# A nanobody against the strand face of archaeal Cas2

The surface this nanobody covers is mostly a face of β-strands, with hydrophobic and aromatic side chains in the middle and polar and charged ones toward the edges. It belongs to an archaeal Cas2, a CRISPR-associated endoribonuclease.

Target sequence: MYVIIVYDVNVERVNQVKKFLRRYLTWIQNSVFEGELSEADLEEVKLGLSDIIDGSEDMVVIYRLPSNRSLKKDVLGIDKSCSSEII

Starting nanobody: QVQLVESGGGLVQAGGSLRLSCAASGRNFTVLLLGWFRQAPGKERDIVAAILWSNGNAYYADSVKGRFTISRDNAKNTVYLQMNSLKPEDTAVYYCNAIVYDLDRDRLEDSWGQGTQVTVSS

Folding the sequences together gives this model.
């Protein structure tokens, strides 16, 4: 599955969150990571984040999308190459 | 303090089209991520499509890929969902969700719209 993770984490923990997420996902911008995960990897990410964040003040939002991995193989007619959002 | 207003829902026959809009309004904010979700009666709210604001990358659920198109208007902080080839299975309340950075409060907000009904008759 493809995931997008957006977070708001206290400065004391933010570098630890970034270091942890880099093991699984691609950094896109401040507070945003994305990439393909298995169900098992997503569970590991959730558990690892729970160990790092303070649930009373930190926030993590996870968009879980059905796989977009075939996008390049299926790019005919719908995903216009001149407006490719992945490349 | 960001508010989301959805519009464009309604009743349509199978094979028809609808265009949903989600306008984000408020003071001094930046949109990071915006998504369309849907919820049928007795079901969980599921993601349909999302757009990452910084680069315009669009993402789709497999059930709607090739039929639905998400797009944005950066100047208006508005996102559109063009829904083509609609099926009765697409019947749901459609919700807009935005993850925004509130520059006045220096924090993220997770905002939801009130929803717009889409009904696809056979």

Every complex described here is a computed model, and every outcome is a prediction drawn from such models rather than a measurement. Residues are numbered sequentially along each chain, not by an antibody scheme, and all substitutions are in the binder.

At the start, the binder's L33, F37, I47, A50 and N97 surround the target's Y63. The binder's Y59 lies against the target's Y2, I4, E34 and L65, while CDR3 reaches the target's V6, D8 and V61.

## The strand face and its acidic edges

What happens with L33F in CDR1 and L52Q in CDR2? The design ranks lower than the start. L33 rests on the target's I4, V6 and Y63, while L52 only grazes I28, V32 and E34. The variant cannot be placed reliably, so its contacts are unknown. An aromatic ring may crowd the leucine's site, though the polar glutamine could also be responsible.

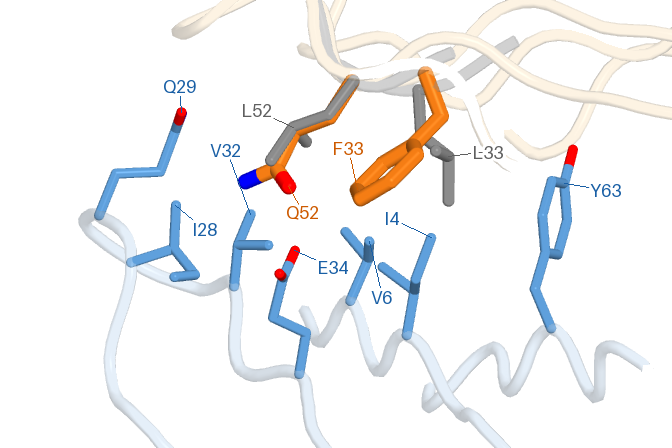
L33F and L52Q laid onto the earlier pose near the target's I4, V6, V32 and Y63, with old side chains gray, new ones orange and target residues blue. Each close-up shows one of several predicted models, with close polar atoms joined by dashes; a bond that most other predictions lack is treated as absent in the text.

How does N57R in CDR2 fare alongside L108K and E109S in CDR3? This design is predicted to bind more tightly, and it becomes the best design so far. In a shifted pose, R57 forms a salt bridge with the target's E34, which asparagine only brushed. K108 keeps leucine's backbone hydrogen bond to the target's D8 and trades some hydrophobic contact for a salt bridge to D8 and a hydrogen bond to S31. Position 109 stays peripheral. Matching positive charges to acidic edges is a plausible explanation, although the substitutions cannot be credited separately.

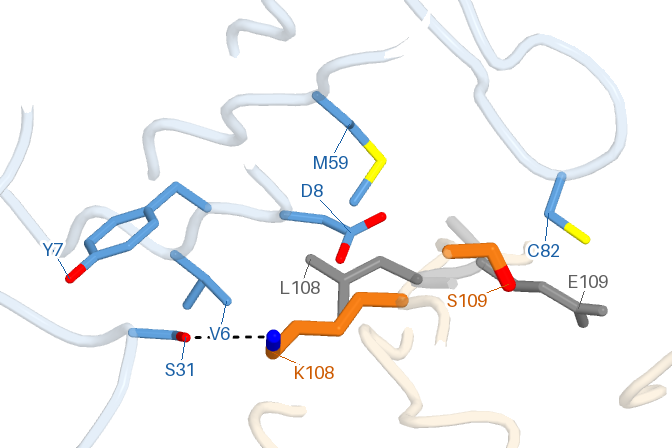
L108K and E109S near the target's D8, S31 and M59, with the old binder laid onto the new pose.

## CDR3 and the residues around it

What do I99V and D110N, both in CDR3, do? The ranking is essentially unchanged, and neither is kept. The shorter valine still meets the target's V6 and V61 but no longer reaches Y63. N110 gives up aspartate's salt bridge with the target's K73 and settles against V61. The effects may be small, or they may cancel.

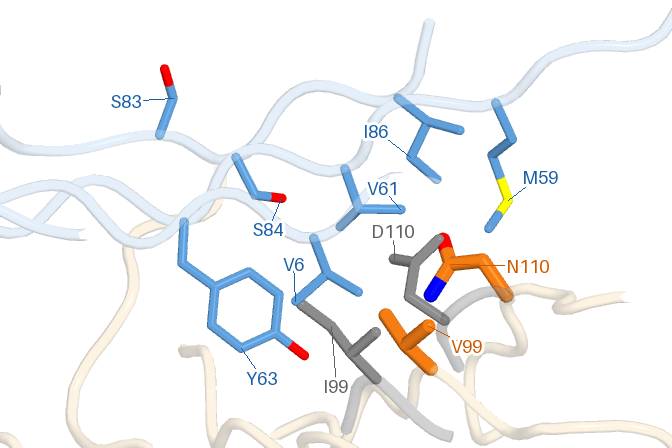
I99V and D110N near the target's V6, V61 and Y63.

And if D110N is paired with L34A in CDR1? This combination outperforms the best design so far in silico, and both substitutions carry forward. N110 again exchanges the target's K73 for V61, while position 34 only skims Y63 before and after. The pose shifts, and the framework loses contacts with the target's L71, K72 and K73. These contacts do not explain the gain; a smaller residue at 34 might let the binder settle differently.

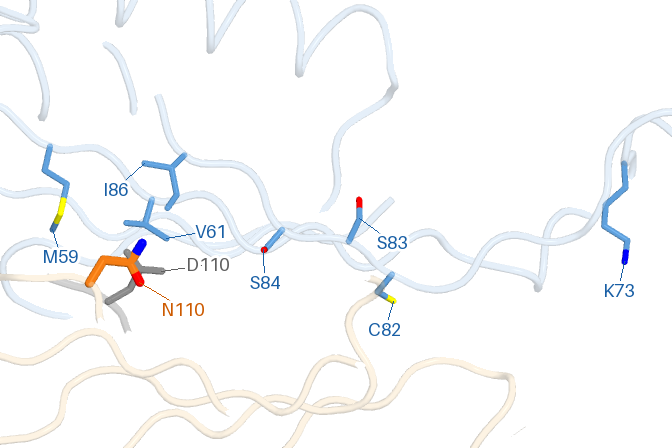
D110N near the target's M59, V61 and K73.

What follows from S54D and R57I in CDR2 together with K108M? The design is predicted to bind far more weakly. D54 loses serine's hydrogen bond to the target's Q29, and I57 has no lasting contact in place of the E34 salt bridge. M108 lies against the target's V6, Y7 and D8 but cannot reproduce lysine's charge pairing. As the pose moves, the binder's I99 and N110 lose packing too. Removing positive charge while adding negative charge probably suits this surface poorly.

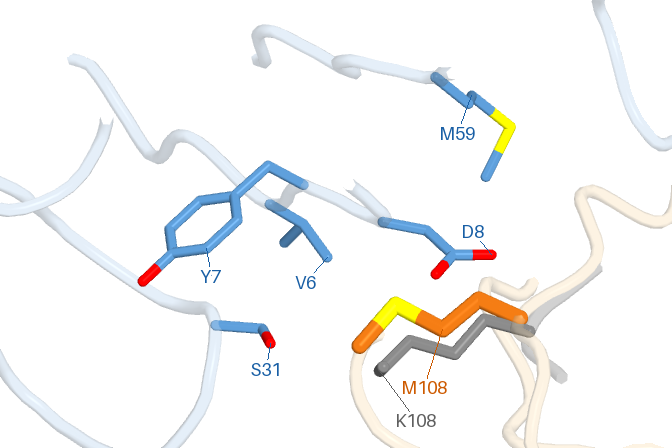
K108M near the target's V6, D8 and S31, with the old binder laid onto the new pose.

Does V31I in CDR1 matter? The design ranks about level with the best design so far, and the valine stays. Neither side chain makes sustained contact with the target, so the extra carbon presumably has nothing to act on.

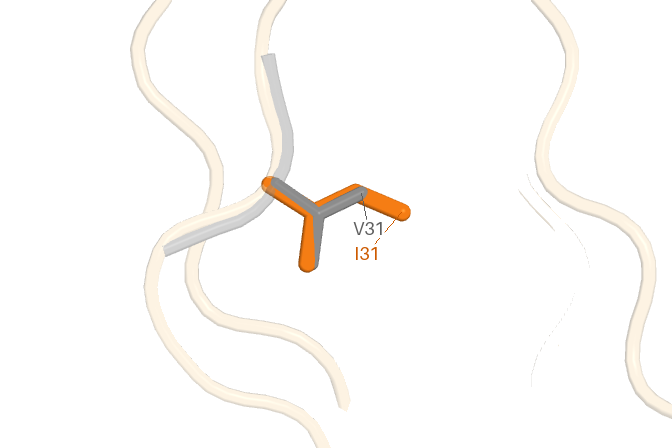
V31I, with the old binder laid onto the new pose and no target residue near enough to draw.

What if K108L and N110D restore the starting residues at those positions? The result ranks lower. D110 recovers its salt bridge with the target's K73. L108 keeps the backbone bond to D8 and touches M59, but lysine's salt bridge and its bond to S31 are gone. The pose shifts and, despite new contacts elsewhere, the binder's L33 leaves the target's I4 while I99 leaves V6 and Y63. A recovered salt bridge does not appear to repay these losses.

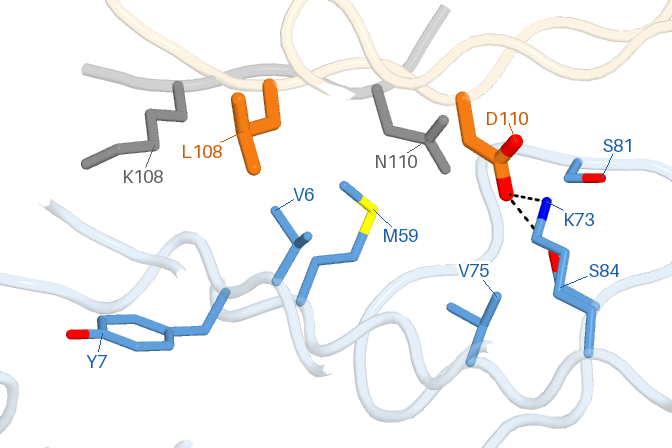
K108L and N110D near the target's V6, Y7, M59 and K73.

## CDR2 and the central hydrophobic patch

How does the binder take S54K in CDR2 with N97L and D106G in CDR3? It ranks far lower, and the model finds no dependable arrangement for the complex. S54 normally hydrogen-bonds to the target's Q29 and N97 to Y63, while D106 sits at the fringe of D8. Leucine cannot make asparagine's side-chain bond, lysine is much longer than serine, and glycine may loosen the loop. Any of these could contribute.

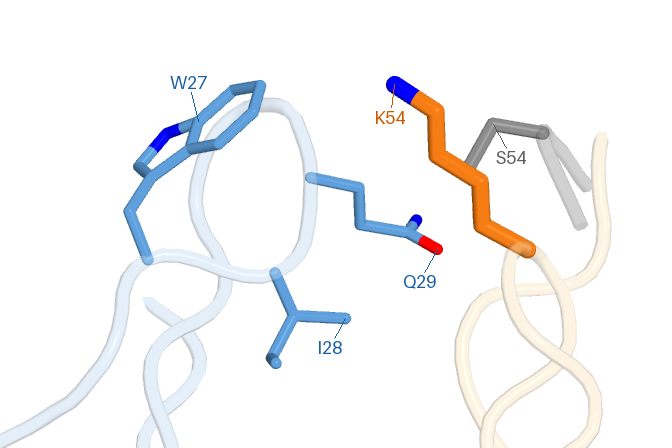
S54K near the target's W27, I28 and Q29.

What about L52D, R57S and Y59R, all in CDR2? Predicted binding is much worse, with no trustworthy pose. The substitutions remove both R57's salt bridge and Y59's hydrogen bond to the target's E34, along with the tyrosine ring that covers Y2, I4 and L65. They also put an acid where L52 lightly meets the target's I28 and V32. Charged groups are probably poor replacements beside these nonpolar residues.

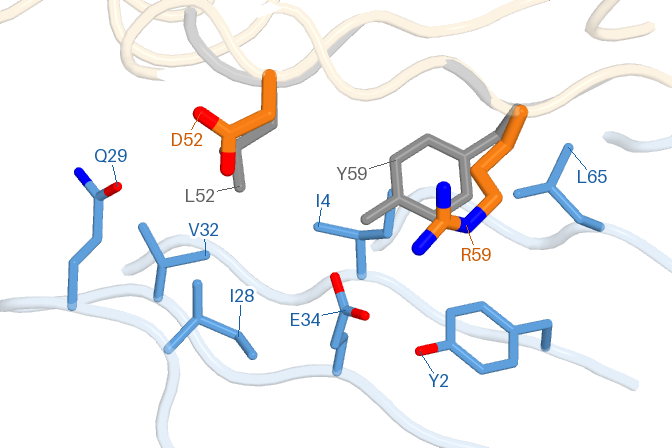
L52D and Y59R laid onto the earlier pose near the target's Y2, I4, V32, E34 and L65.

What does I99D do alone? The design underperforms heavily in silico. Isoleucine sits against the target's V6, V61 and Y63, whereas the aspartate variant has no well-defined placement. Here the loss belongs to a single substitution, and the likely reason is the cost of burying a charge in a hydrophobic patch with nothing to pair it.

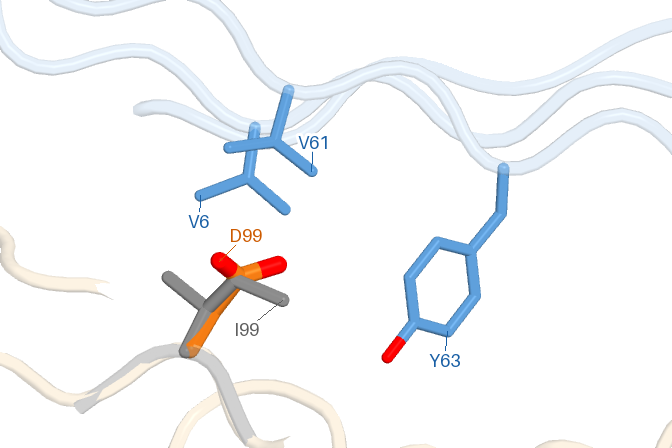
I99D laid onto the earlier pose beside the target's V6, V61 and Y63.

## CDR1 and its partners in the other loops

Where does A34F with R107N in CDR3 lead? It leads to a far lower rank. R107 forms a salt bridge with the target's D8 and a hydrogen bond to the backbone of E57; the shorter, neutral asparagine hardly reaches D8. F34 gains no real contact with the target's Y63, and in the shifted pose the binder's I99 loses that tyrosine. Lost charge pairing and added bulk are both plausible causes.

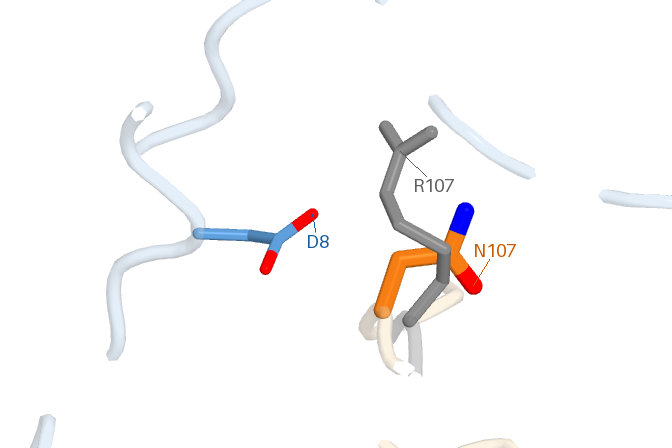
R107N beside the target's D8, with the old binder laid onto the new pose.

How do the tyrosines of A34Y and R57Y fare? This design is predicted to bind much more weakly. Y57 holds no steady contact where arginine paired with the target's E34, and Y34 stays marginal to Y63. Again the pose moves and the binder's I99 comes off Y63. Both designs with a ring at 34 share that loss, which suggests an indirect effect of bulk, though each also removes an arginine.

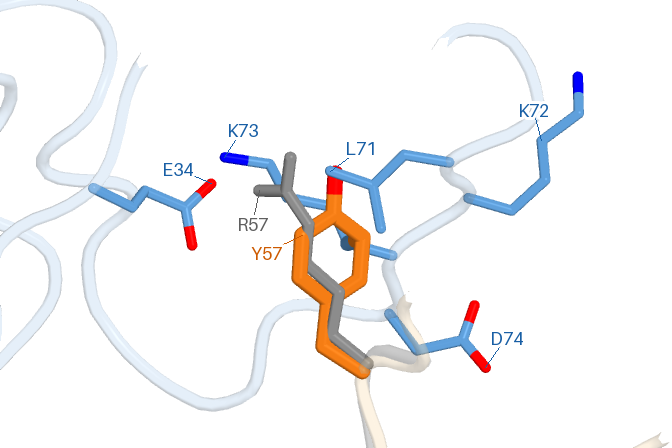
R57Y near the target's E34 and K73, with the old binder laid onto the new pose.

What comes of the modest-looking A34S, A50S and I99L? The design ranks far lower, and its pose is too uncertain to read. The binder's A50 lies against the target's Y63 and A34 is at its margin, so the serines add polarity around that ring. Leucine is as hydrophobic as I99 but branches differently, and may fit the target's V6, V61 and Y63 less well. The effects cannot be separated.

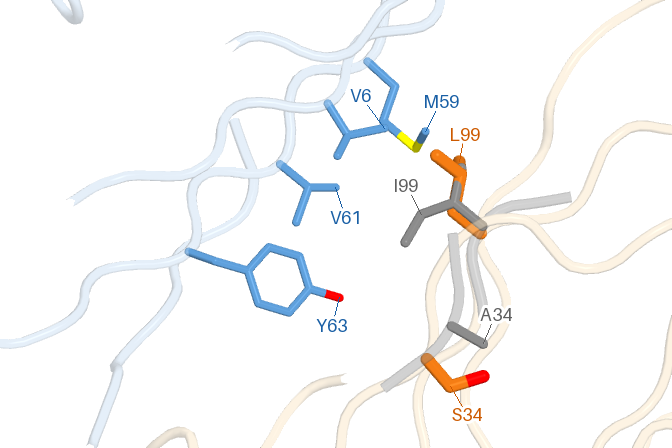
A34S and I99L near the target's V6, V61 and Y63.

What happens with L33W by itself? Predicted binding is far worse, and no reliable complex emerges. Leucine fits among the target's I4, V6 and Y63, where tryptophan's double ring probably lacks room. The earlier design containing L33F is consistent with such a size limit.

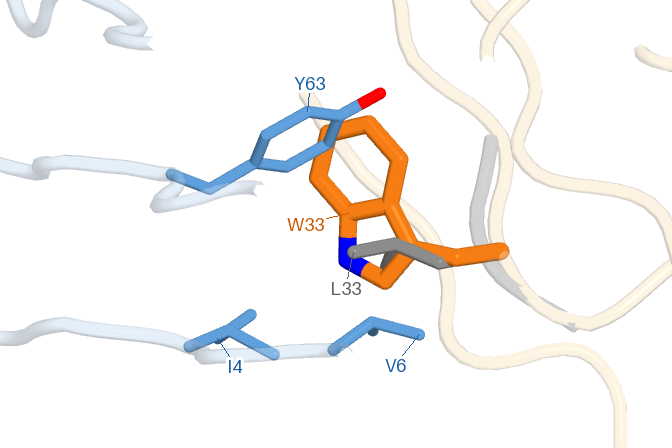
L33W laid onto the earlier pose beside the target's I4, V6 and Y63.

## The D8 edge and the V6 patch

How does CDR3 respond to R107Y, K108Y and S109A? The design underperforms by a wide margin in silico. Both salt bridges to the target's D8 disappear. Y107 scarcely meets D8, Y108 keeps the backbone bond and lies against D8 and S31, and A109 has no persistent contact. The binder's I99 and N110 also lose packing. Aromatic contact seems a poor replacement for positive charge at this edge.

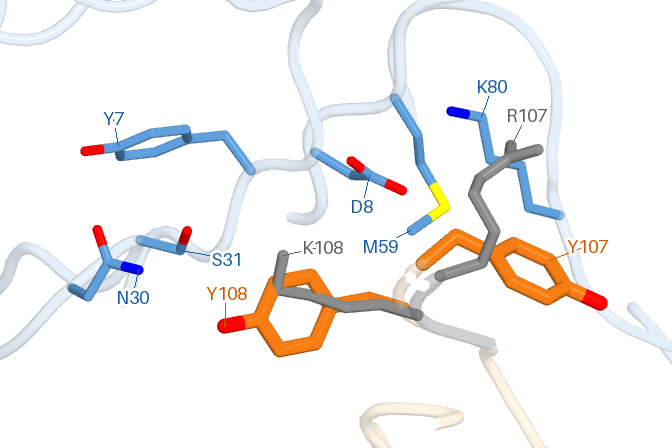
R107Y and K108Y near the target's Y7, D8 and S31, with the old binder laid onto the new pose.

What results from R57V, I99W and K108Q? This one ranks far lower and cannot be positioned with confidence. Valine and glutamine remove the charges that pair with the target's E34 and D8, while tryptophan brings a large ring to isoleucine's site on V6, V61 and Y63. Either kind of change could account for the drop.

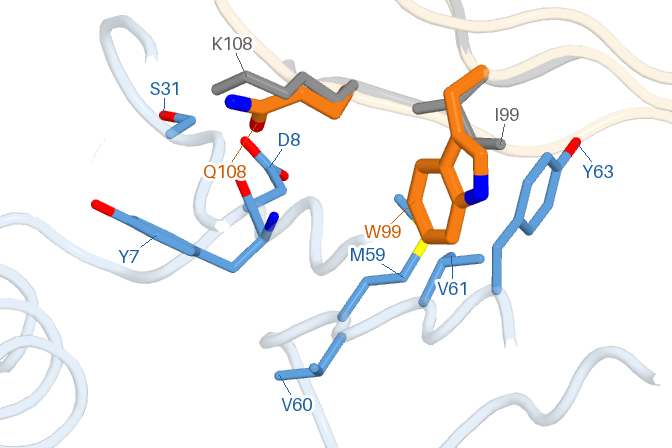
I99W and K108Q laid onto the earlier pose near the target's V6, D8, V61 and Y63.

What does L32V in CDR1 do? The design is predicted to bind better, and the substitution is kept. Leucine grazes the target's V6 and Q29, and valine grazes the target's V6 and V32. With a shift in pose, the binder's K108 gains packing on V6 and loses it on S31, though it still hydrogen-bonds to that serine. The direct contacts explain little, so the benefit may come from how the loops sit.

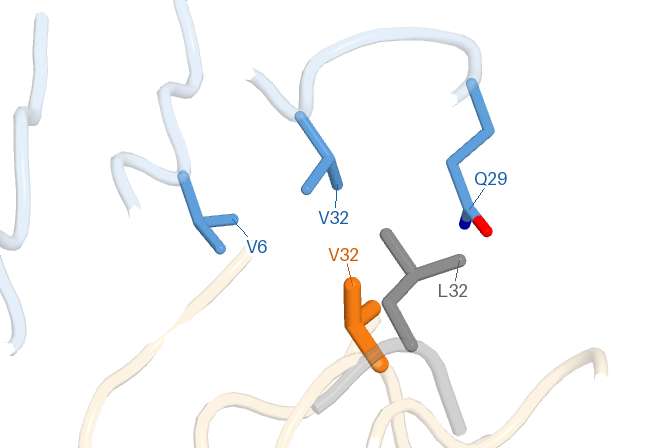
L32V near the target's V6, Q29 and V32.

## What this target wants from a binder

The best design overall carries L32V, L34A, N57R, L108K, E109S and D110N. It ranks far higher than the start, and its interface is modelled with confidence.

Final nanobody: QVQLVESGGGLVQAGGSLRLSCAASGRNFTVVLAGWFRQAPGKERDIVAAILWSNGRAYYADSVKGRFTISRDNAKNTVYLQMNSLKPEDTAVYYCNAIVYDLDRDRKSNSWGQGTQVTVSS

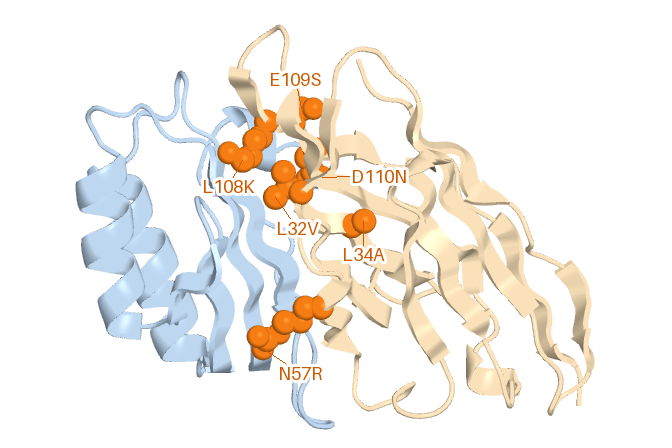
The final complex, with the target pale blue, the binder pale orange and side chains that differ from the start as orange spheres.

The predictions favor a closely fitted hydrophobic center. The binder's L33 and I99 cover the target's I4, V6, V61 and Y63, and medium-sized aliphatic side chains suit them. The binder's F37, I47, A50 and N97 and the backbone of G35 complete the enclosure of Y63. The binder's Y59 supplies both a ring for packing and a hydrogen bond to the target's E34, though most of these supporting residues are never varied alone.

At the edges, the predictions favor the binder's R57 facing the target's E34, R107 and K108 facing D8, and S54 bonding to Q29. Valine at binder position 32 is favored in its own right, while alanine at 34, serine at 109 and asparagine at 110 are supported only in combinations.

The clearest things to avoid are tryptophan at binder position 33 and aspartate at 99. Designs with rings at 34, or without the positive charges at 57, 107 or 108, also rank lower once those residues are in place in the best design so far, though always with other substitutions present.